The starting design is a 67-residue minibinder that lays two helices against the ribosomal processing cysteine protease Prp from a Clostridiales bacterium.

The binder begins as: SPVLLIILGAVENALLTLVENGIDKETVRELMDRVFDKLLKRNEDDPDMRRAIKDQQDEFEERIAQI

The target sequence is: MIRIVIWKDTKGNILGFSSEGHAGYEEEGKDIICASISTLFTTAVNALEEQLSWKDFYMVTGNESNFCEVWTPEGITDKERETANVILKTIIRGILDVEESVREEYGSDYLQVTTKTK

All structures and outcomes here are computed predictions, and none has been measured.

Along the binder's first helix, Ile7 rests on target Ile32 and Val98, Val11 on Ser36 and Leu40, Leu15 on Thr43, and Leu18 on Thr90 and Ile91. A loop passes target Glu50 and Gln51, and the second helix runs back to a salt bridge between binder Arg42 and target Asp31. Each step makes one swap in the current lead, the best design so far, and only an improvement is carried forward.

What happens when G22S gives the binder's loop a serine? The result is inferior by the score. Gly22 only grazes target Glu50 and Gln51, while Ser22 makes a backbone hydrogen bond to Gln51. The contacts do not explain the decline, though the loop may need glycine's freedom to bend.

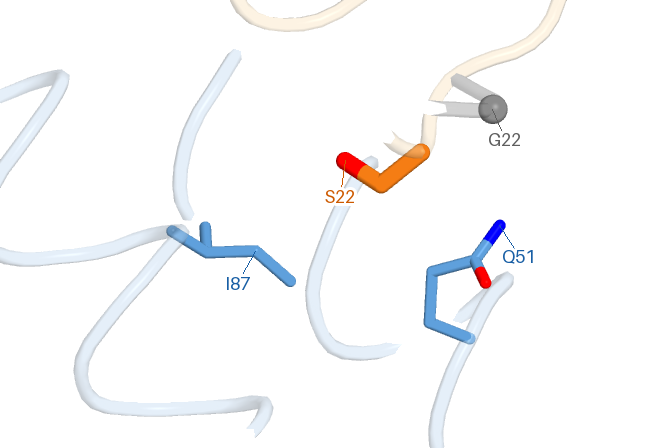
G22S is shown with target Gln51 and Ile87, the old side chain in gray, the new in orange and target residues in blue. Each close-up shows one of several predicted models, with close polar atoms joined by dashes; the discussion ignores those that don't recur across predictions.

How does T17N, one polar residue for another, fare in the first helix? By the score it is far inferior. Thr17 lies against target Thr90, but with asparagine the binder cannot be placed reliably. Threonine's methyl group may supply a close fit that an amide cannot.

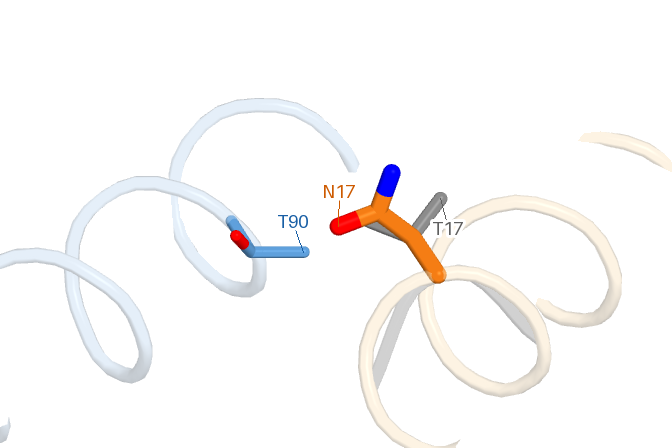
T17N appears beside target Thr90.

What does I7M do to the same helix? It makes the design inferior by the score. Methionine keeps the contact with target Ile32 but trades Val98 for Ile33. Both side chains are hydrophobic, so the loss may lie in no longer bridging two target helices.

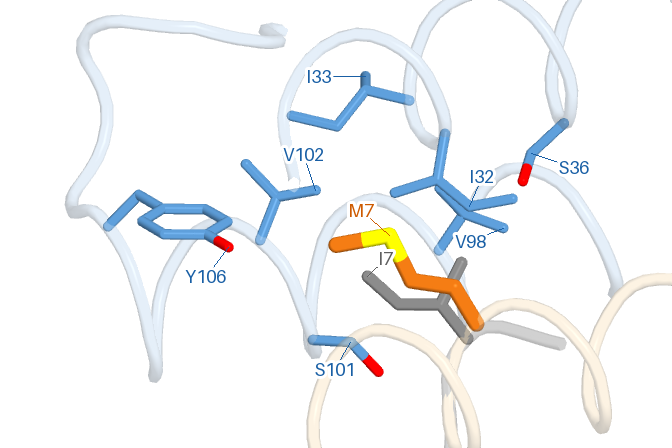
I7M is shown among target Ile32, Ile33 and Val98.

And if L15A shortens a side chain farther along? This swap is far inferior by the score. Leu15 covers target Thr43, whereas the alanine variant has no dependable predicted arrangement. A lone methyl group probably cannot reach across the gap.

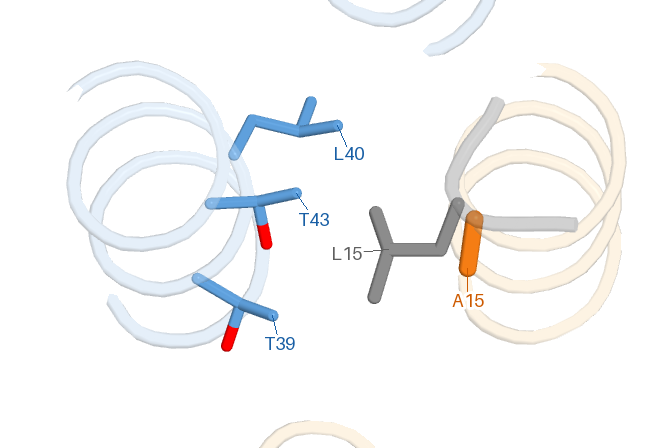
L15A faces target Thr39, Leu40 and Thr43.

What about lengthening its neighbor with A14R? The score rates it far inferior. Ala14 sits lightly against target Leu40, Thr90 and Gly94, and arginine leaves the binder's position uncertain. Alanine opposite glycine often lets helices approach closely, so sparse contact need not mean spare room.

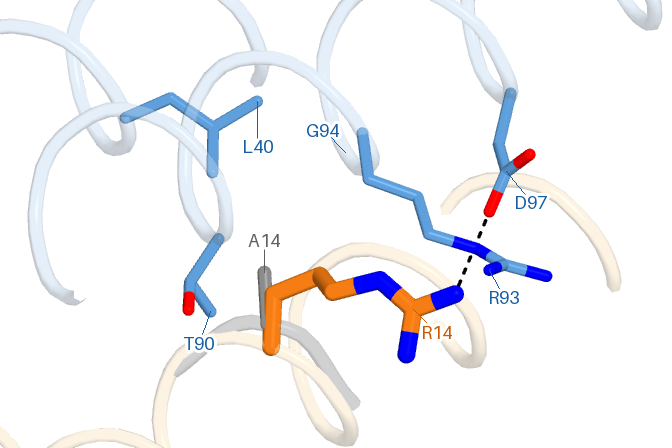
A14R is drawn with target Leu40, Thr90, Arg93, Gly94 and Asp97.

How is arginine received one turn later, in L18R? It too is far inferior by the score. Leu18 nestles against target Thr90 and Ile91, and the variant yields no convincing complex. Burying a charge on this largely nonpolar surface is likely to be costly.

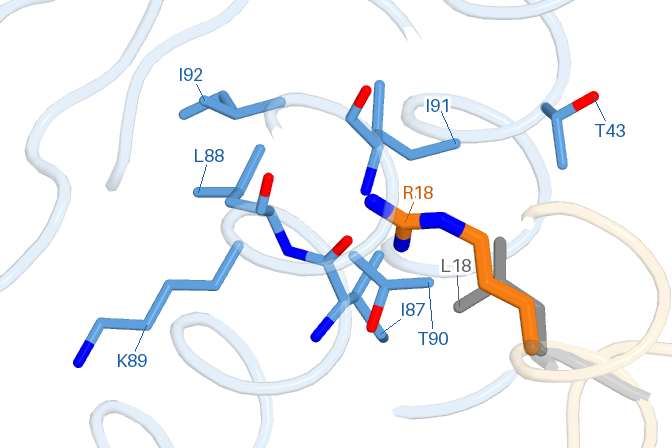
L18R is laid onto the earlier design's pose, near target Ile87, Thr90 and Ile91.

What follows when L15E puts a negative charge on the first helix? The design is about level by the score, so the current lead keeps leucine. Glu15 still leans on target Thr43 and adds a hydrogen bond to it, while binder Ala10 gains contact with target Asp97. The new bond may just repay the cost of taking a carboxylate partly out of water.

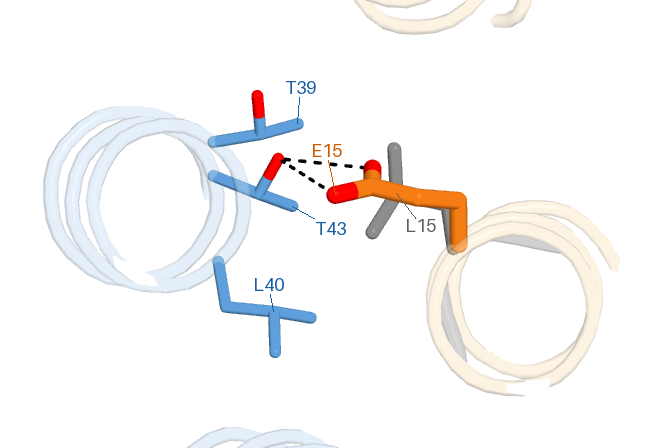
L15E sits opposite target Thr39, Leu40 and Thr43.

How does an aromatic ring do there, with L15F? By the score, this step is far inferior. Leucine's contact with target Thr43 gives way to an unresolved placement. Taken with alanine and glutamate, this suggests that the site wants a medium-length side chain and lacks room for a rigid ring.

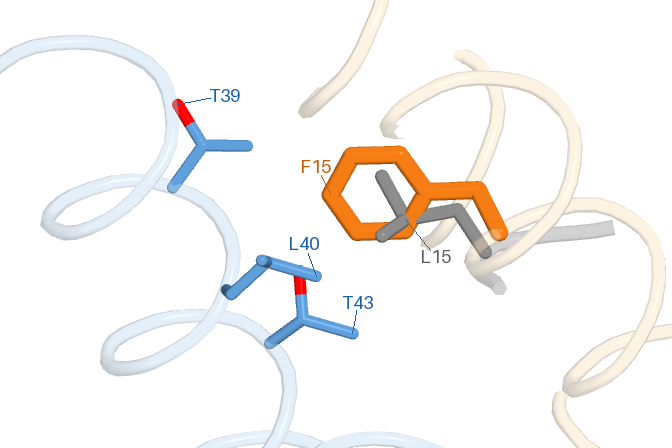
L15F is pictured with target Thr39, Leu40 and Thr43.

What comes of removing a single carbon with I7V? The variant is inferior by the score. Valine meets target Ile32 and Val98 just as isoleucine does, although binder Leu31 loses touch with target Thr42. The smaller side chain may fill the same space less snugly.

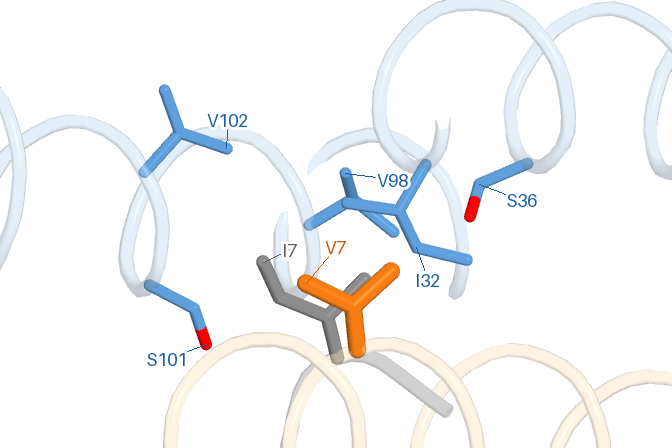
I7V appears with target Ile32, Ser36 and Val98.

And going larger at that position, with I7F? That proves far inferior by the score. Where isoleucine spans target Ile32 and Val98, phenylalanine gives no trustworthy fit. With methionine and valine also falling short, shape seems to matter here beyond hydrophobicity alone.

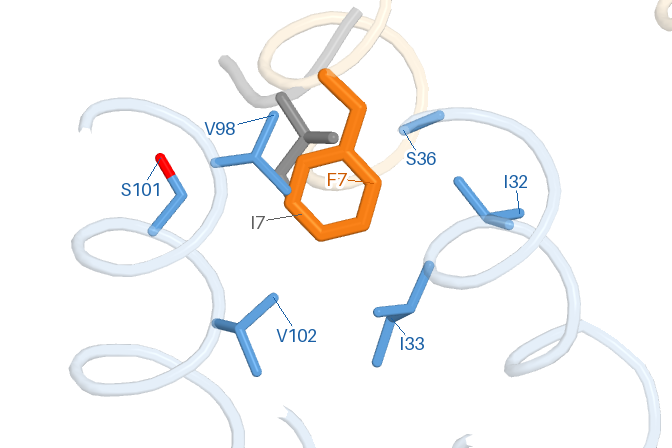
I7F is shown near target Ile32, Ile33, Val98 and Val102.

Where does L18K leave the design? Far inferior to the current lead, by the score. Leucine's seat on target Thr90 and Ile91 has no reliable counterpart in the lysine variant. Lysine is slimmer than arginine, so their shared charge and length are the likelier trouble.

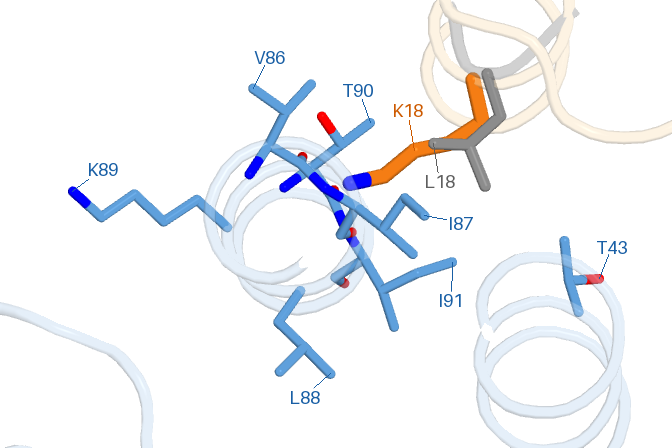
L18K is overlaid on the earlier design's pose, with target Ile87, Thr90 and Ile91.

What if lysine replaces alanine instead, in A14K? The outcome is far inferior by the score. Alanine's light contact with target Leu40, Thr90 and Gly94 gives way to an uncertain complex. As with arginine, a long, charged side chain probably cannot fit between the helices.

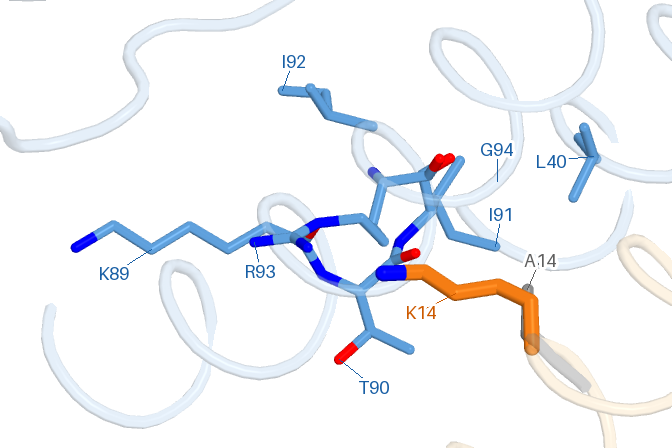
A14K is set onto the earlier design's pose, beside target Leu40, Thr90 and Gly94.

What does a proline do near the start of the first helix, in I6P? It is far superior by the score, and this variant becomes the current lead. Either residue only brushes target Ser101, so the local contact does not explain the gain. Elsewhere, binder Pro2 now meets target Glu105 and binder Ala10 meets target Asp97, while binder Leu31 leaves target Thr42. Proline restricts the backbone and may reposition this end of the helix.

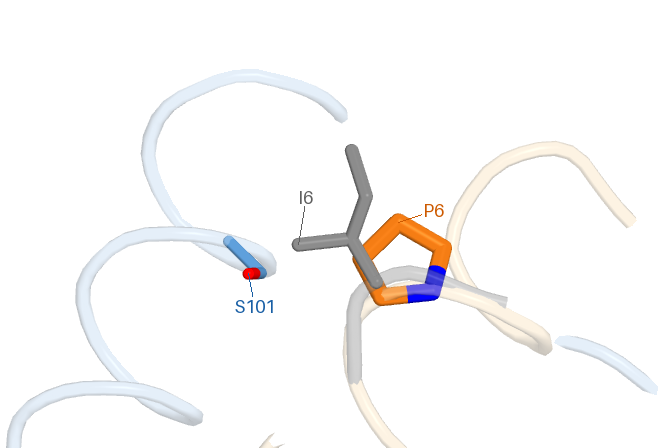
I6P is drawn next to target Ser101.

With Pro6 in place, how does K38F fare in the second helix? This swap is superior by the score and is carried forward. Lys38 hardly reaches target Ala35, whereas Phe38 lies against both Ala35 and Asp31, plausibly covering exposed surface with its ring. Binder Ile23 also gains target Ile87, binder Thr27 forms a hydrogen bond to target Glu50, and binder Asp24 no longer holds its negative charge close to that glutamate.

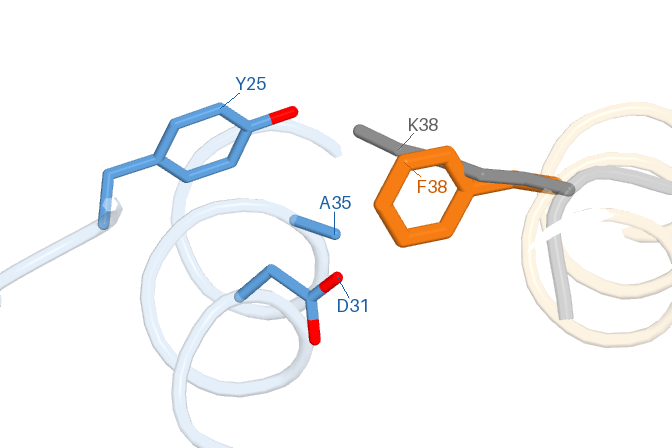
K38F appears with target Tyr25, Asp31 and Ala35.

What is the effect of reversing a charge with R42E? The design is inferior by the score, and arginine stays. The salt bridge to target Asp31 becomes a meeting of like charges, and binder Asp24 is again close to target Glu50. Lost attraction and added repulsion are the likely causes.

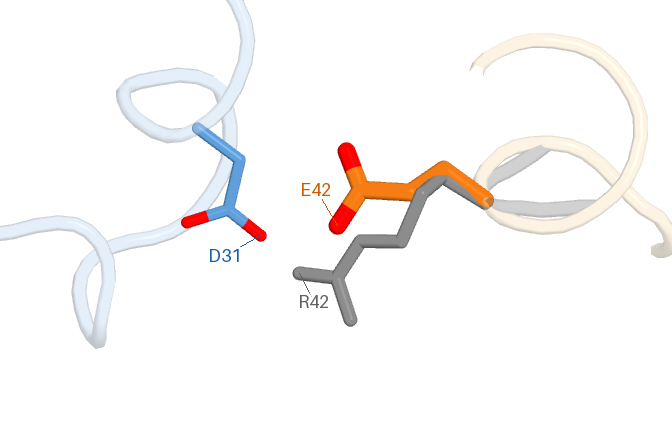
R42E is shown opposite target Asp31.

How does the second helix take the bulkier side chain of V35F? By the score it is superior, and Phe35 joins the current lead. Val35 rests on target Thr39, while the ring settles on target Ala35 and Ser36. Binder Leu4 and Phe38 gain target Ile32, and binder Ile7 gains target Ile33, though binder Ser1 loses its hydrogen bond and packing with target Gly29. Both binder helices appear to close more fully around this patch.

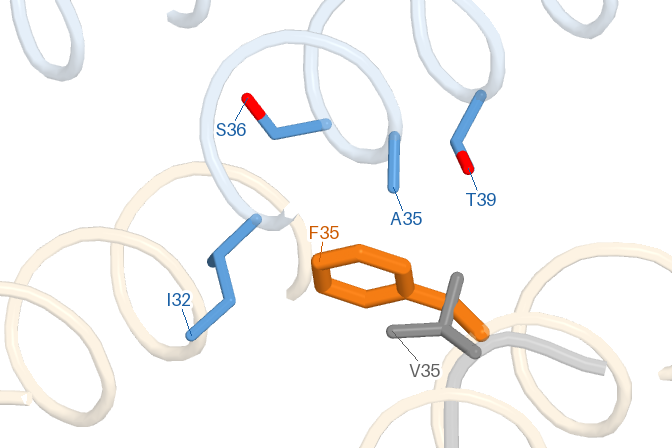
V35F is pictured among target Ile32, Ala35, Ser36 and Thr39.

What happens when T27L trades a polar side chain for a hydrophobic one? The two designs are about even by the score, so threonine remains. Leucine exchanges the hydrogen bond to target Glu50 for packing on target Asn46. Contacts that the current lead has by now acquired also go: binder Gly22's backbone bond to target Gln51, and binder Leu31's restored contact with target Thr42. Gains and losses may simply cancel.

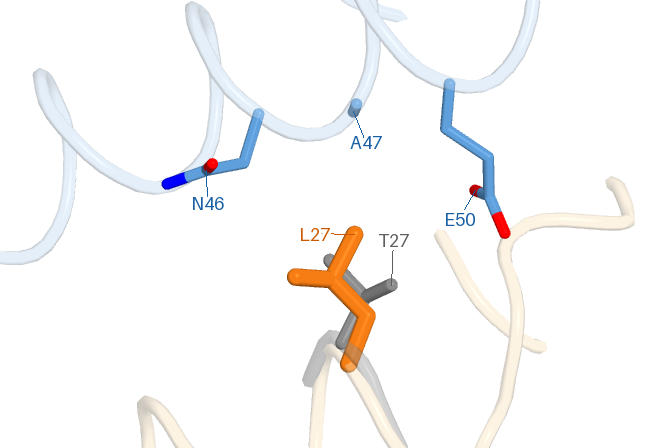
T27L is drawn with target Asn46, Ala47 and Glu50.

The best design overall carries I6P, K38F and V35F. It is far superior to the start by the score, and its interface is predicted with confidence.

Its sequence is: SPVLLPILGAVENALLTLVENGIDKETVRELMDRFFDFLLKRNEDDPDMRRAIKDQQDEFEERIAQI

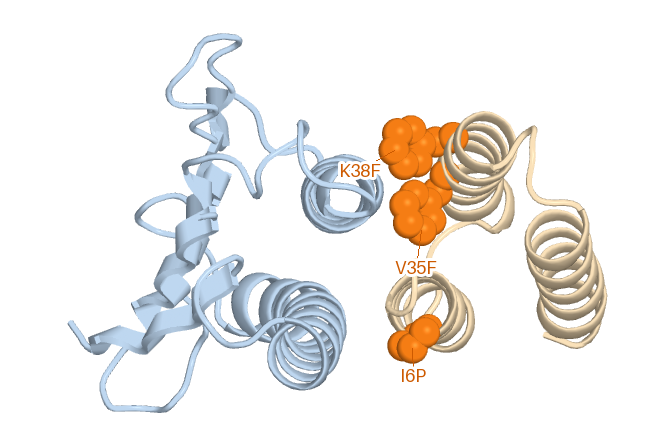
The whole final complex shows the target in pale blue and the binder in pale orange, with side chains that differ from the start as orange spheres.

On the binder's first helix, the predictions favor closely matched shapes: isoleucine at 7 between target Ile32 and Val98, a small alanine at 14, threonine at 17 on target Thr90, and hydrophobic leucine at 18 against target Ile87, Thr90 and Ile91. Position 15 suits a medium-length side chain over target Thr43, either leucine or glutamate. Proline is favored at 6 and glycine at 22, perhaps for their effects on the backbone.

On the second helix, the predictions favor aromatic rings at 35 and 38 around target Ala35, and arginine at 42 facing target Asp31, while position 27 accepts threonine or leucine. They disfavor long, positively charged residues at binder positions 14 and 18, phenylalanine at 7 or 15, trimming 15 to alanine, and a negative charge at 42.